Substitutions in a minibinder against a GYD domain

The target, a GYD domain superfamily protein from Chloroflexota, offers a site of largely nonpolar strands bordered by loops and a helix. A binder must cover this greasy surface while accommodating the tyrosine hydroxyls and backbone groups that would otherwise hydrogen-bond with water.

Target sequence: MATYVMLTTLTDQGRKTIKENPQRIKEVNKEVEAMGVKILAQYALLGPYDFINILEAKDNKVVSKVAVELGARGTLQTLTMAAMTLDEFIGNL

Starting design, a helical minibinder of 88 residues: SEKIKEREKEFQQVLMLFSERMGYGLSRKEEQVFALFLGSAVLASMEYPEASMEELIKMLEKLAEKVGDPFFKRLARAWKETYEEINS

A model of the two together, with the target as the first chain:
């Protein structure tokens, strides 16, 4: 299992969808988790990014598929970084 | 617990305001460092849910020293200042 940081930015279409149906965020979370990621933390932001997510997934392939799927919907763009918790980092030294 | 919920609320406020203050006018390289800093702050908070905001600030300052990037250090200072303003 590996840890990832995913920053997201809503498109104009995405902002319209969220305004009309805020519960869509939770539905998308369930859809993403069904693809094999676990959302460990999620925050709404102000600034150039709209959400920051901490994800756990088996490998880069799972997260890559999620990122492509989300981007293909046209409602958001993603920036994904492989990450390591501090405990994991220390334990690998 | 009520202390963890209070800390989480403070963290969310600082994160949101910090992101708005520091997230604009960045070079391409600075955007990457900014994204890295946001990720580091959220990961630290998640890994240490019982740590105070002051303890998280110290963790980020220590991380900034290890990273050694001038902009990352500036972000750590801005995070601390954002927290202090909310509590002033």
């Amino acid at each position: 299992m590996a840890t990832y940081v995913m920053l997201t930015t809503l498109t104009d279409q995405g902002r319209k969808t969220i305004k009309e149906n805020p519960q869509r965020i939770k539905e998308v979370n369930k859809e993403v988790e069904a693809m094999g990621v676990k959302i460990l933390a999620q925050y709404a932001l102000l600034g150039p990014y709209d959400f920051i997510n901490i994800l756990e997934a088996k490998d880069n392939k799972v997260v890559s598929k999620v990122a492509v799927e989300l981007g293909a919907r046209g409602t958001l763009q993603t920036l994904t970084m492989a990450a390591m918790t501090l405990d994991e980092f220390i334990g690998n030294l | 617990s009520e202390k963890i919920k209070e800390r989480e609320k403070e963290f969310q406020q600082v994160l949101m305001l910090f992101s708005e203050r520091m997230g604009y006018g960045l070079s391409r390289k600075e955007e990457q460092v900014f994204a890295l800093f946001l990720g580091s702050a959220v990961l630290a908070s998640m890994e240490y849910p019982e740590a105070s905001m002051e303890e998280l600030i110290k963790m980020l300052e220590k991380l900034a020293e290890k990273v050694g990037d001038p902009f990352f250090k500036r972000l750590a200072r801005a995070w601390k200042e954002t927290y202090e303003e909310i509590n002033s």

All structures and binding outcomes here are computed, and none is measured.

Candidate 1. After Leu36 to Gln, the binder is predicted to bind tighter than the starting design. Both side chains, on helix 2, only graze target Met81, so the local contacts do not explain the gain. Elsewhere, binder Tyr48 acquires a hydrogen bond to target Asp87. This candidate becomes the current lead.

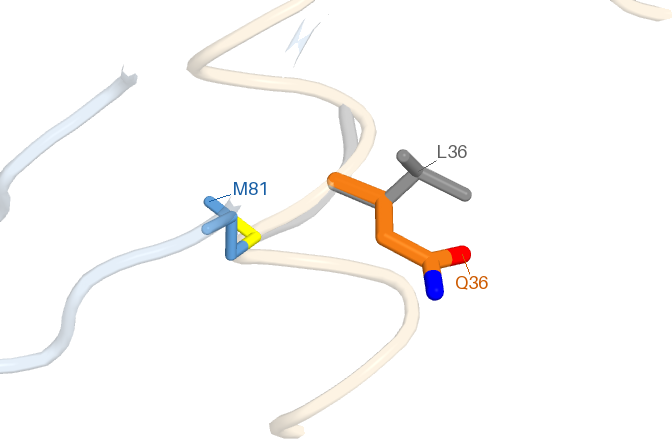
Leu36 to Gln beside target Met81, with the old side chain gray, the new one orange and the target blue. Here and below, any dashes link polar atoms that lie close in one sampled model; only those that persist from model to model count as bonds in the text.

Candidate 2. The variant with Glu47 to Lys and Asp69 to Asn is expected to bind more tightly than the current lead. On helix 2, Glu47 hydrogen-bonds to the backbone of target Leu86 but sits near the negative target Asp87. Lysine gives up that bond and rests against Leu86, plausibly relieving repulsion. Loop residue 69 makes no lasting target contact, though its contribution cannot be separated. Both substitutions are carried forward.

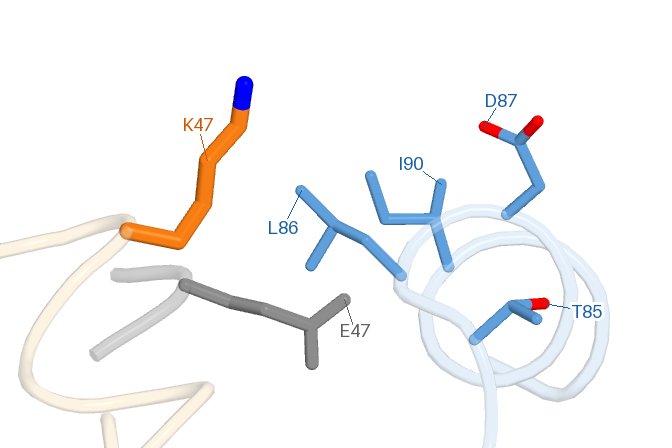
Glu47 to Lys near target Thr85, Leu86, Asp87 and Ile90.

Candidate 3. Ser19 to Ala with Arg74 to Lys has no appreciable effect on predicted binding. On helix 1, alanine keeps the contact with target Leu45 but loses serine's hydrogen bond to the backbone of target Leu46, suggesting that the bond is dispensable. Position 74, on helix 4, stays off the interface. The current lead is unchanged.

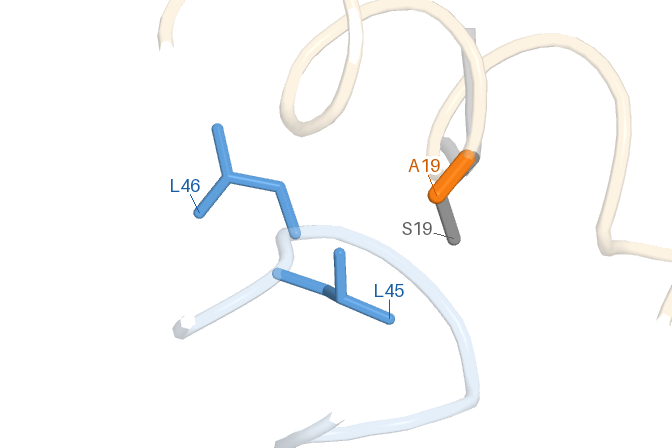
Ser19 to Ala beside target Leu45 and Leu46.

Candidate 4. Once Phe34 to Ala is introduced, the design is predicted to become a weaker binder. The ring on helix 2 lies against target Leu7 and Tyr49, and alanine reaches neither. New contacts elsewhere, from binder Glu31 and Leu63, apparently cannot replace this nonpolar cover. Phe34 stays.

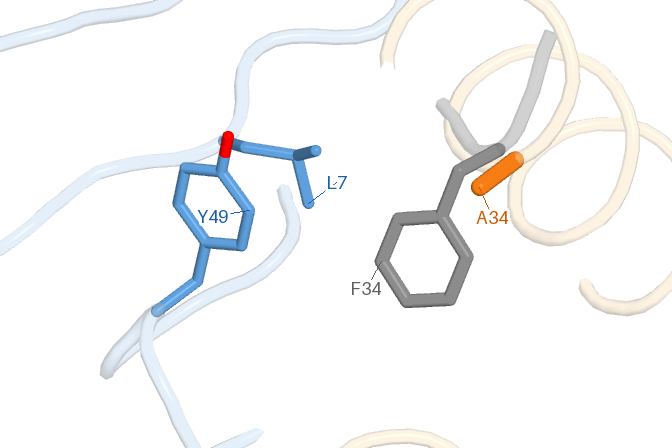
Phe34 to Ala beside target Leu7 and Tyr49.

Candidate 5. With Met16 to Tyr and Leu38 to Gln, predicted binding gets far worse. In the current lead, Met16 on helix 1 meets target Leu46, and Leu38 on helix 2 covers target Leu7 and Ile52. The variant cannot be placed reliably. Burying an amide against nonpolar strands is a plausible cost, but the bulky tyrosine may also matter. Neither is kept.

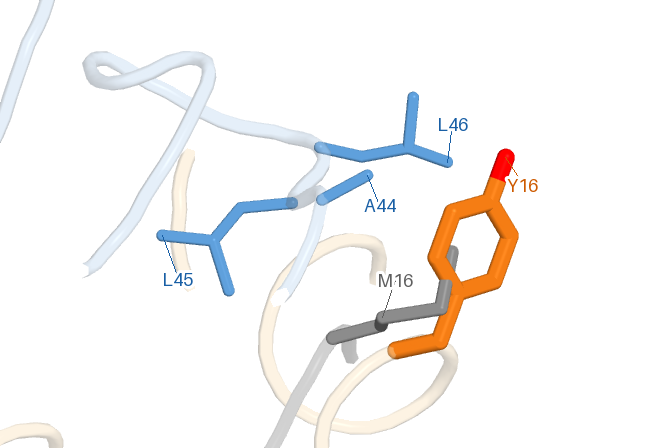
Met16 to Tyr near target Ala44, Leu45 and Leu46.

Candidate 6. Tyr48 to Gln and Leu60 to Glu in the binder weaken modelled binding. Loop residue 48 loses its light touch on target Ile90, and binder Glu31 loses a hydrogen bond to target Tyr49. Position 60 stays off the target, so a charge there might instead unsettle helix 3. The pair is dropped.

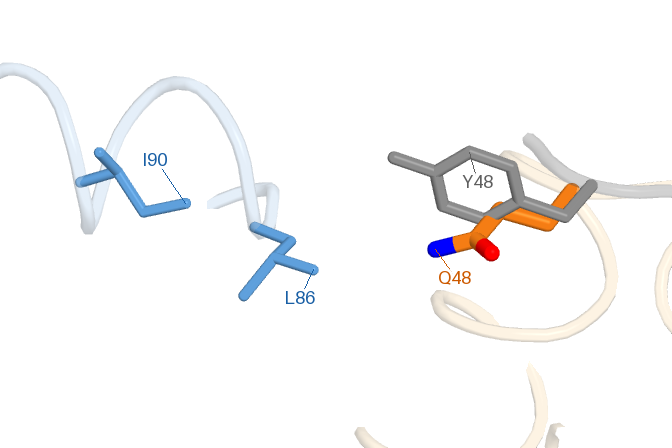
Tyr48 to Gln near target Leu86 and Ile90.

Candidate 7. After Gln12 to Glu, Gln36 to Tyr, Leu63 to Glu and Val67 to Ile, the binder is predicted to bind more loosely. In the current lead, Gln36 contacts target Met81 and hydrogen-bonds to the backbone of target Ala82; tyrosine trades both for target Leu86. On helix 3, Glu63 loses leucine's contact with target Phe89. Either loss could contribute, while position 12 still meets target Tyr43 and position 67 remains uninvolved. None is kept.

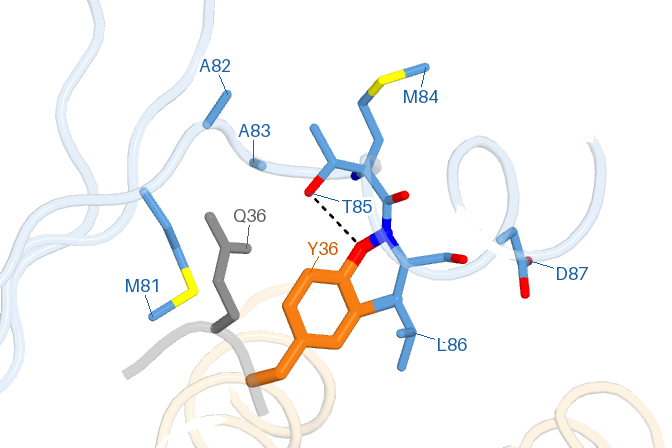
Gln36 to Tyr along target Met81 through Asp87.

Candidate 8. Taken alone, the Arg21 to Lys variant is expected to bind about as tightly as the current lead. This helix 1 position keeps its positive charge and has no persistent target contact with either residue. Arg21 stays.

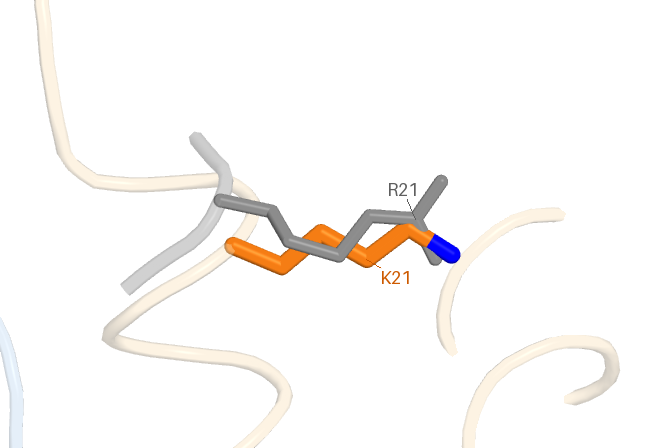
Arg21 to Lys, with no target residue close enough to draw.

Candidate 9. Combining Lys9 to Glu, Gln13 to Glu, Ser19 to Ala and Ser40 to Ala improves predicted binding. The new glutamates on helix 1 stay clear of the target, and Ala19 again gives up a hydrogen bond. On helix 2, position 40 shifts its glancing contact from target Phe89 to Met84. Binder Glu31 gains packing against target Tyr49 and Leu79, as does binder Gln36 against target Met84. Helix 2 may be seated better, but no single substitution can take the credit. All four enter the current lead.

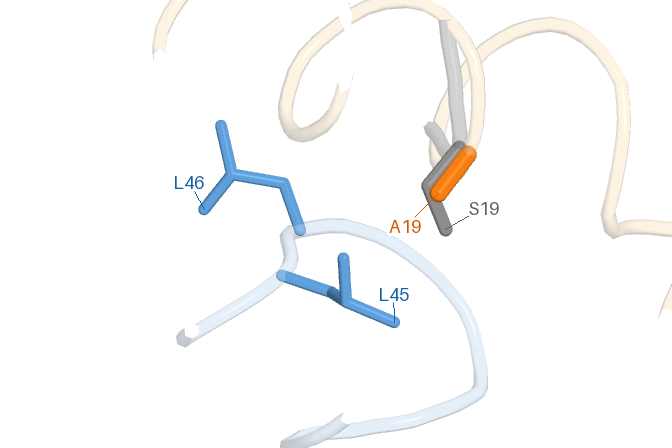
Ser19 to Ala near target Leu45 and Leu46.

Candidate 10. Once Glu8 to Val, Leu15 to Lys, Glu20 to Ile and Lys47 to Glu are introduced, expected binding becomes far weaker. In the current lead's helix 1, Glu8 hydrogen-bonds to target Tyr43, Leu15 covers target Tyr43 and Leu45, and Glu20 pairs backbones with target Leu46. The variant has no dependable docking arrangement. A buried charge at 15 and a restored acid near target Asp87 are possible causes. The set is discarded.

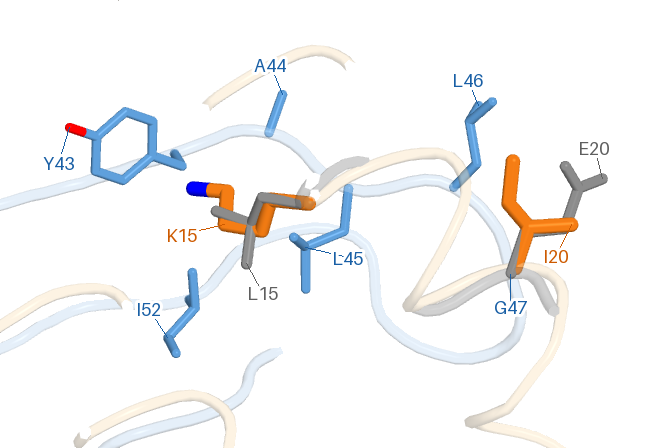
Leu15 to Lys and Glu20 to Ile, laid onto the earlier design's pose, near target Tyr43 through Gly47 and Ile52.

Candidate 11. With Glu20 to Leu, Gly23 to Ser, Ala35 to Thr and Leu38 to His, computed binding gets far worse. Beforehand, binder Glu20 and Gly23 lie along the target loop from Leu46 to Pro48, while binder Ala35 and Leu38 share target Leu7. The variant's placement is too uncertain to read contacts from, but polar groups at 35 and 38 would plausibly suit the nonpolar strands poorly. The current lead stands.

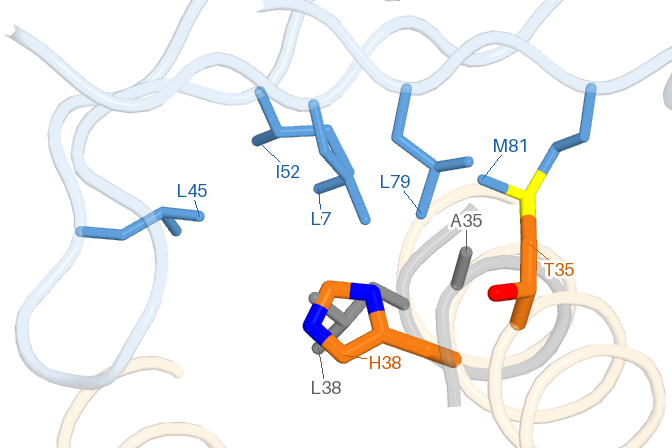
Ala35 to Thr and Leu38 to His near target Leu7, Leu45, Ile52, Leu79 and Met81.

Candidate 12. Tyr24 to Leu and Leu38 to Ile in the binder greatly weaken predicted binding. Loop residue 24 keeps target Pro48 but loses Gly47, and residue 38 keeps target Ile52 but loses Leu7. Binder Met59 also parts from target Leu93. Both replacements are nonpolar, suggesting that shape matters at one or both positions. Neither is retained.

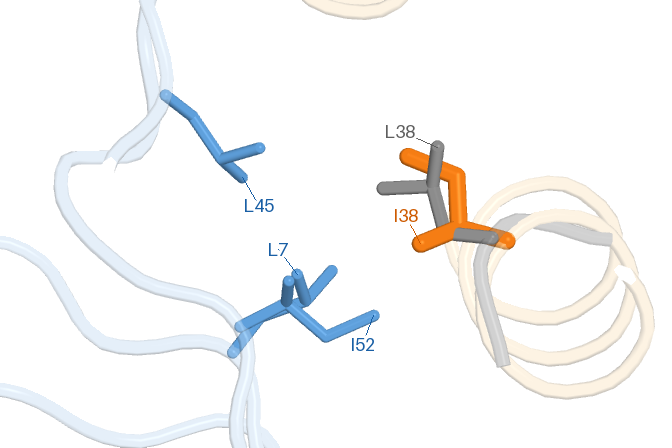
Leu38 to Ile near target Leu7, Leu45 and Ile52.

Candidate 13. After Glu20 to Leu and Val42 to Met, the binder is predicted to bind more loosely. Leu20 preserves its predecessor's contacts, including the backbone hydrogen bond. On helix 2, Met42 keeps target Tyr43, Ile52 and Ile54 and adds Ala41. However, binder Ala35 and Leu38 lose target Leu7, and binder Phe72 loses target Met84, as though the longer side chain props the binder away. The pair is dropped.

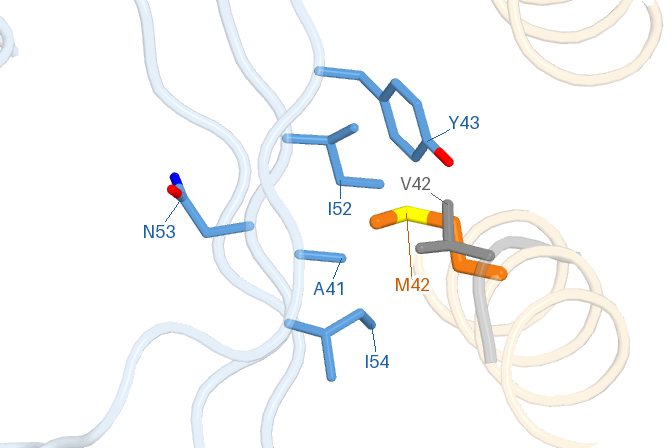
Val42 to Met near target Ala41, Tyr43, Ile52 and Ile54.

Candidate 14. The variant with Phe34 to Lys and Leu43 to Trp is expected to bind far less tightly than the current lead. Lys34 loses target Leu7 and only brushes Pro48 and Tyr49, echoing the earlier removal of this ring. Further along helix 2, Trp43 exchanges target Ile54 for Ile90. Binder Glu31 and Ala35 also lose packing, suggesting a poorer fit along the helix. Neither substitution is kept.

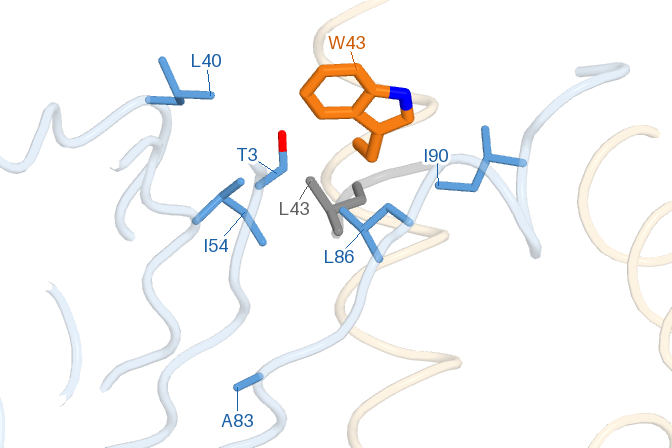
Leu43 to Trp near target Thr3, Ile54, Leu86 and Ile90.

Candidate 15. Combining Leu15 to Lys, Ala35 to Ile, Gln36 to Arg and Leu63 to Phe sharply weakens modelled binding. In the current lead, Ala35 fits against target Leu7 and Met81, Gln36 hydrogen-bonds to the backbone of target Ala82 and Met84, and Leu63 meets target Met84 and Phe89. No trustworthy complex emerges for the variant. Crowding at these positions could be responsible, as could a charge at 15. None is adopted.

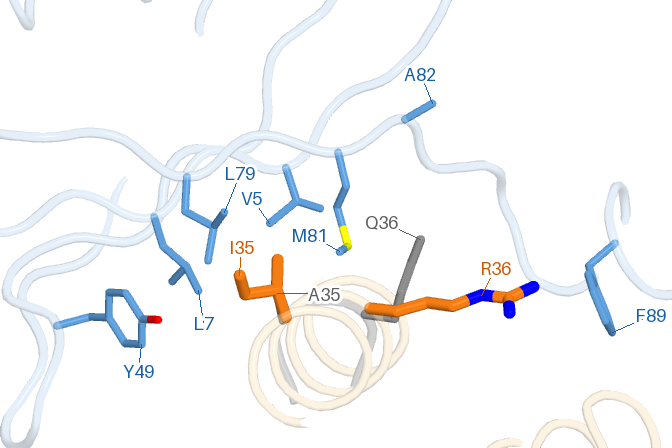
Ala35 to Ile and Gln36 to Arg near target Val5, Leu7, Met81 and Ala82.

Candidate 16. Once Arg21 to Leu, Gln36 to Leu, Lys58 to Glu and Ala78 to Gly are introduced, the design is expected to become a far weaker binder. Leu36 touches target Phe89 but cannot make glutamine's hydrogen bonds, consistent with the preference seen in candidate 1. The other positions lie off the interface, though glycine might loosen helix 4. The current lead stands.

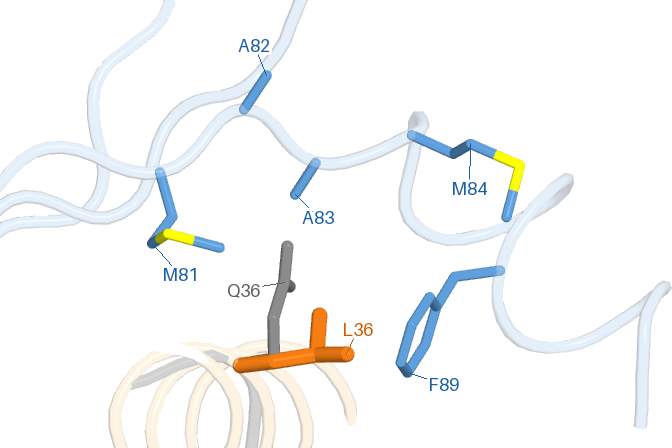
Gln36 to Leu near target Met81 through Met84 and Phe89.

Candidate 17. With Ile4 to Leu, predicted binding stays about where it was. Neither isomer, near the start of helix 1, holds a contact with the target. Ile4 stays.

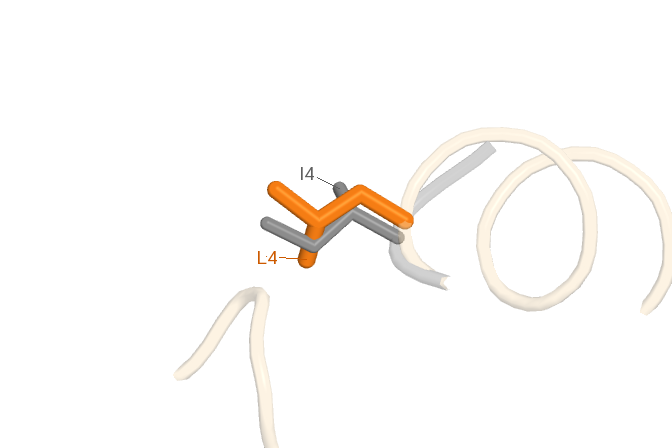
Ile4 to Leu, with no target residue close enough to draw.

Candidate 9 is the best design overall, with a confidently modelled interface and far better predicted binding than the start. It carries Lys9 to Glu, Gln13 to Glu, Ser19 to Ala, Leu36 to Gln, Ser40 to Ala, Glu47 to Lys and Asp69 to Asn.

Final sequence: SEKIKEREEEFQEVLMLFAERMGYGLSRKEEQVFAQFLGAAVLASMKYPEASMEELIKMLEKLAEKVGNPFFKRLARAWKETYEEINS

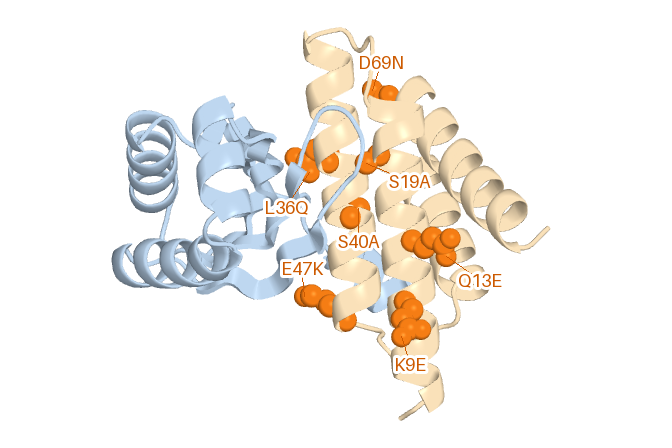
The final complex, with the target pale blue, the binder pale orange and side chains that differ from the start as orange spheres.

The predictions favor a closely fitted nonpolar face on binder helix 2: aromatic Phe34 against target Leu7 and Tyr49, small Ala35, and aliphatic Leu38, Val42 and Leu43 across the strands. Beside this face they favor Gln36, whose amide reaches the target backbone at Ala82 and Met84. Only the preferences at 34 and 36 rest on single substitutions; the rest are inferred from combinations and contacts. On one flank, binder Leu15, Met16 and Tyr24 cover the target from Tyr43 to Pro48, and on the other, binder Met59, Leu63 and Phe72 cover target Met84, Phe89 and Leu93. The predictions argue against an acid near target Asp87, polar or charged residues at binder positions 15, 38 and 63, and extra bulk at 35, 42 and 43.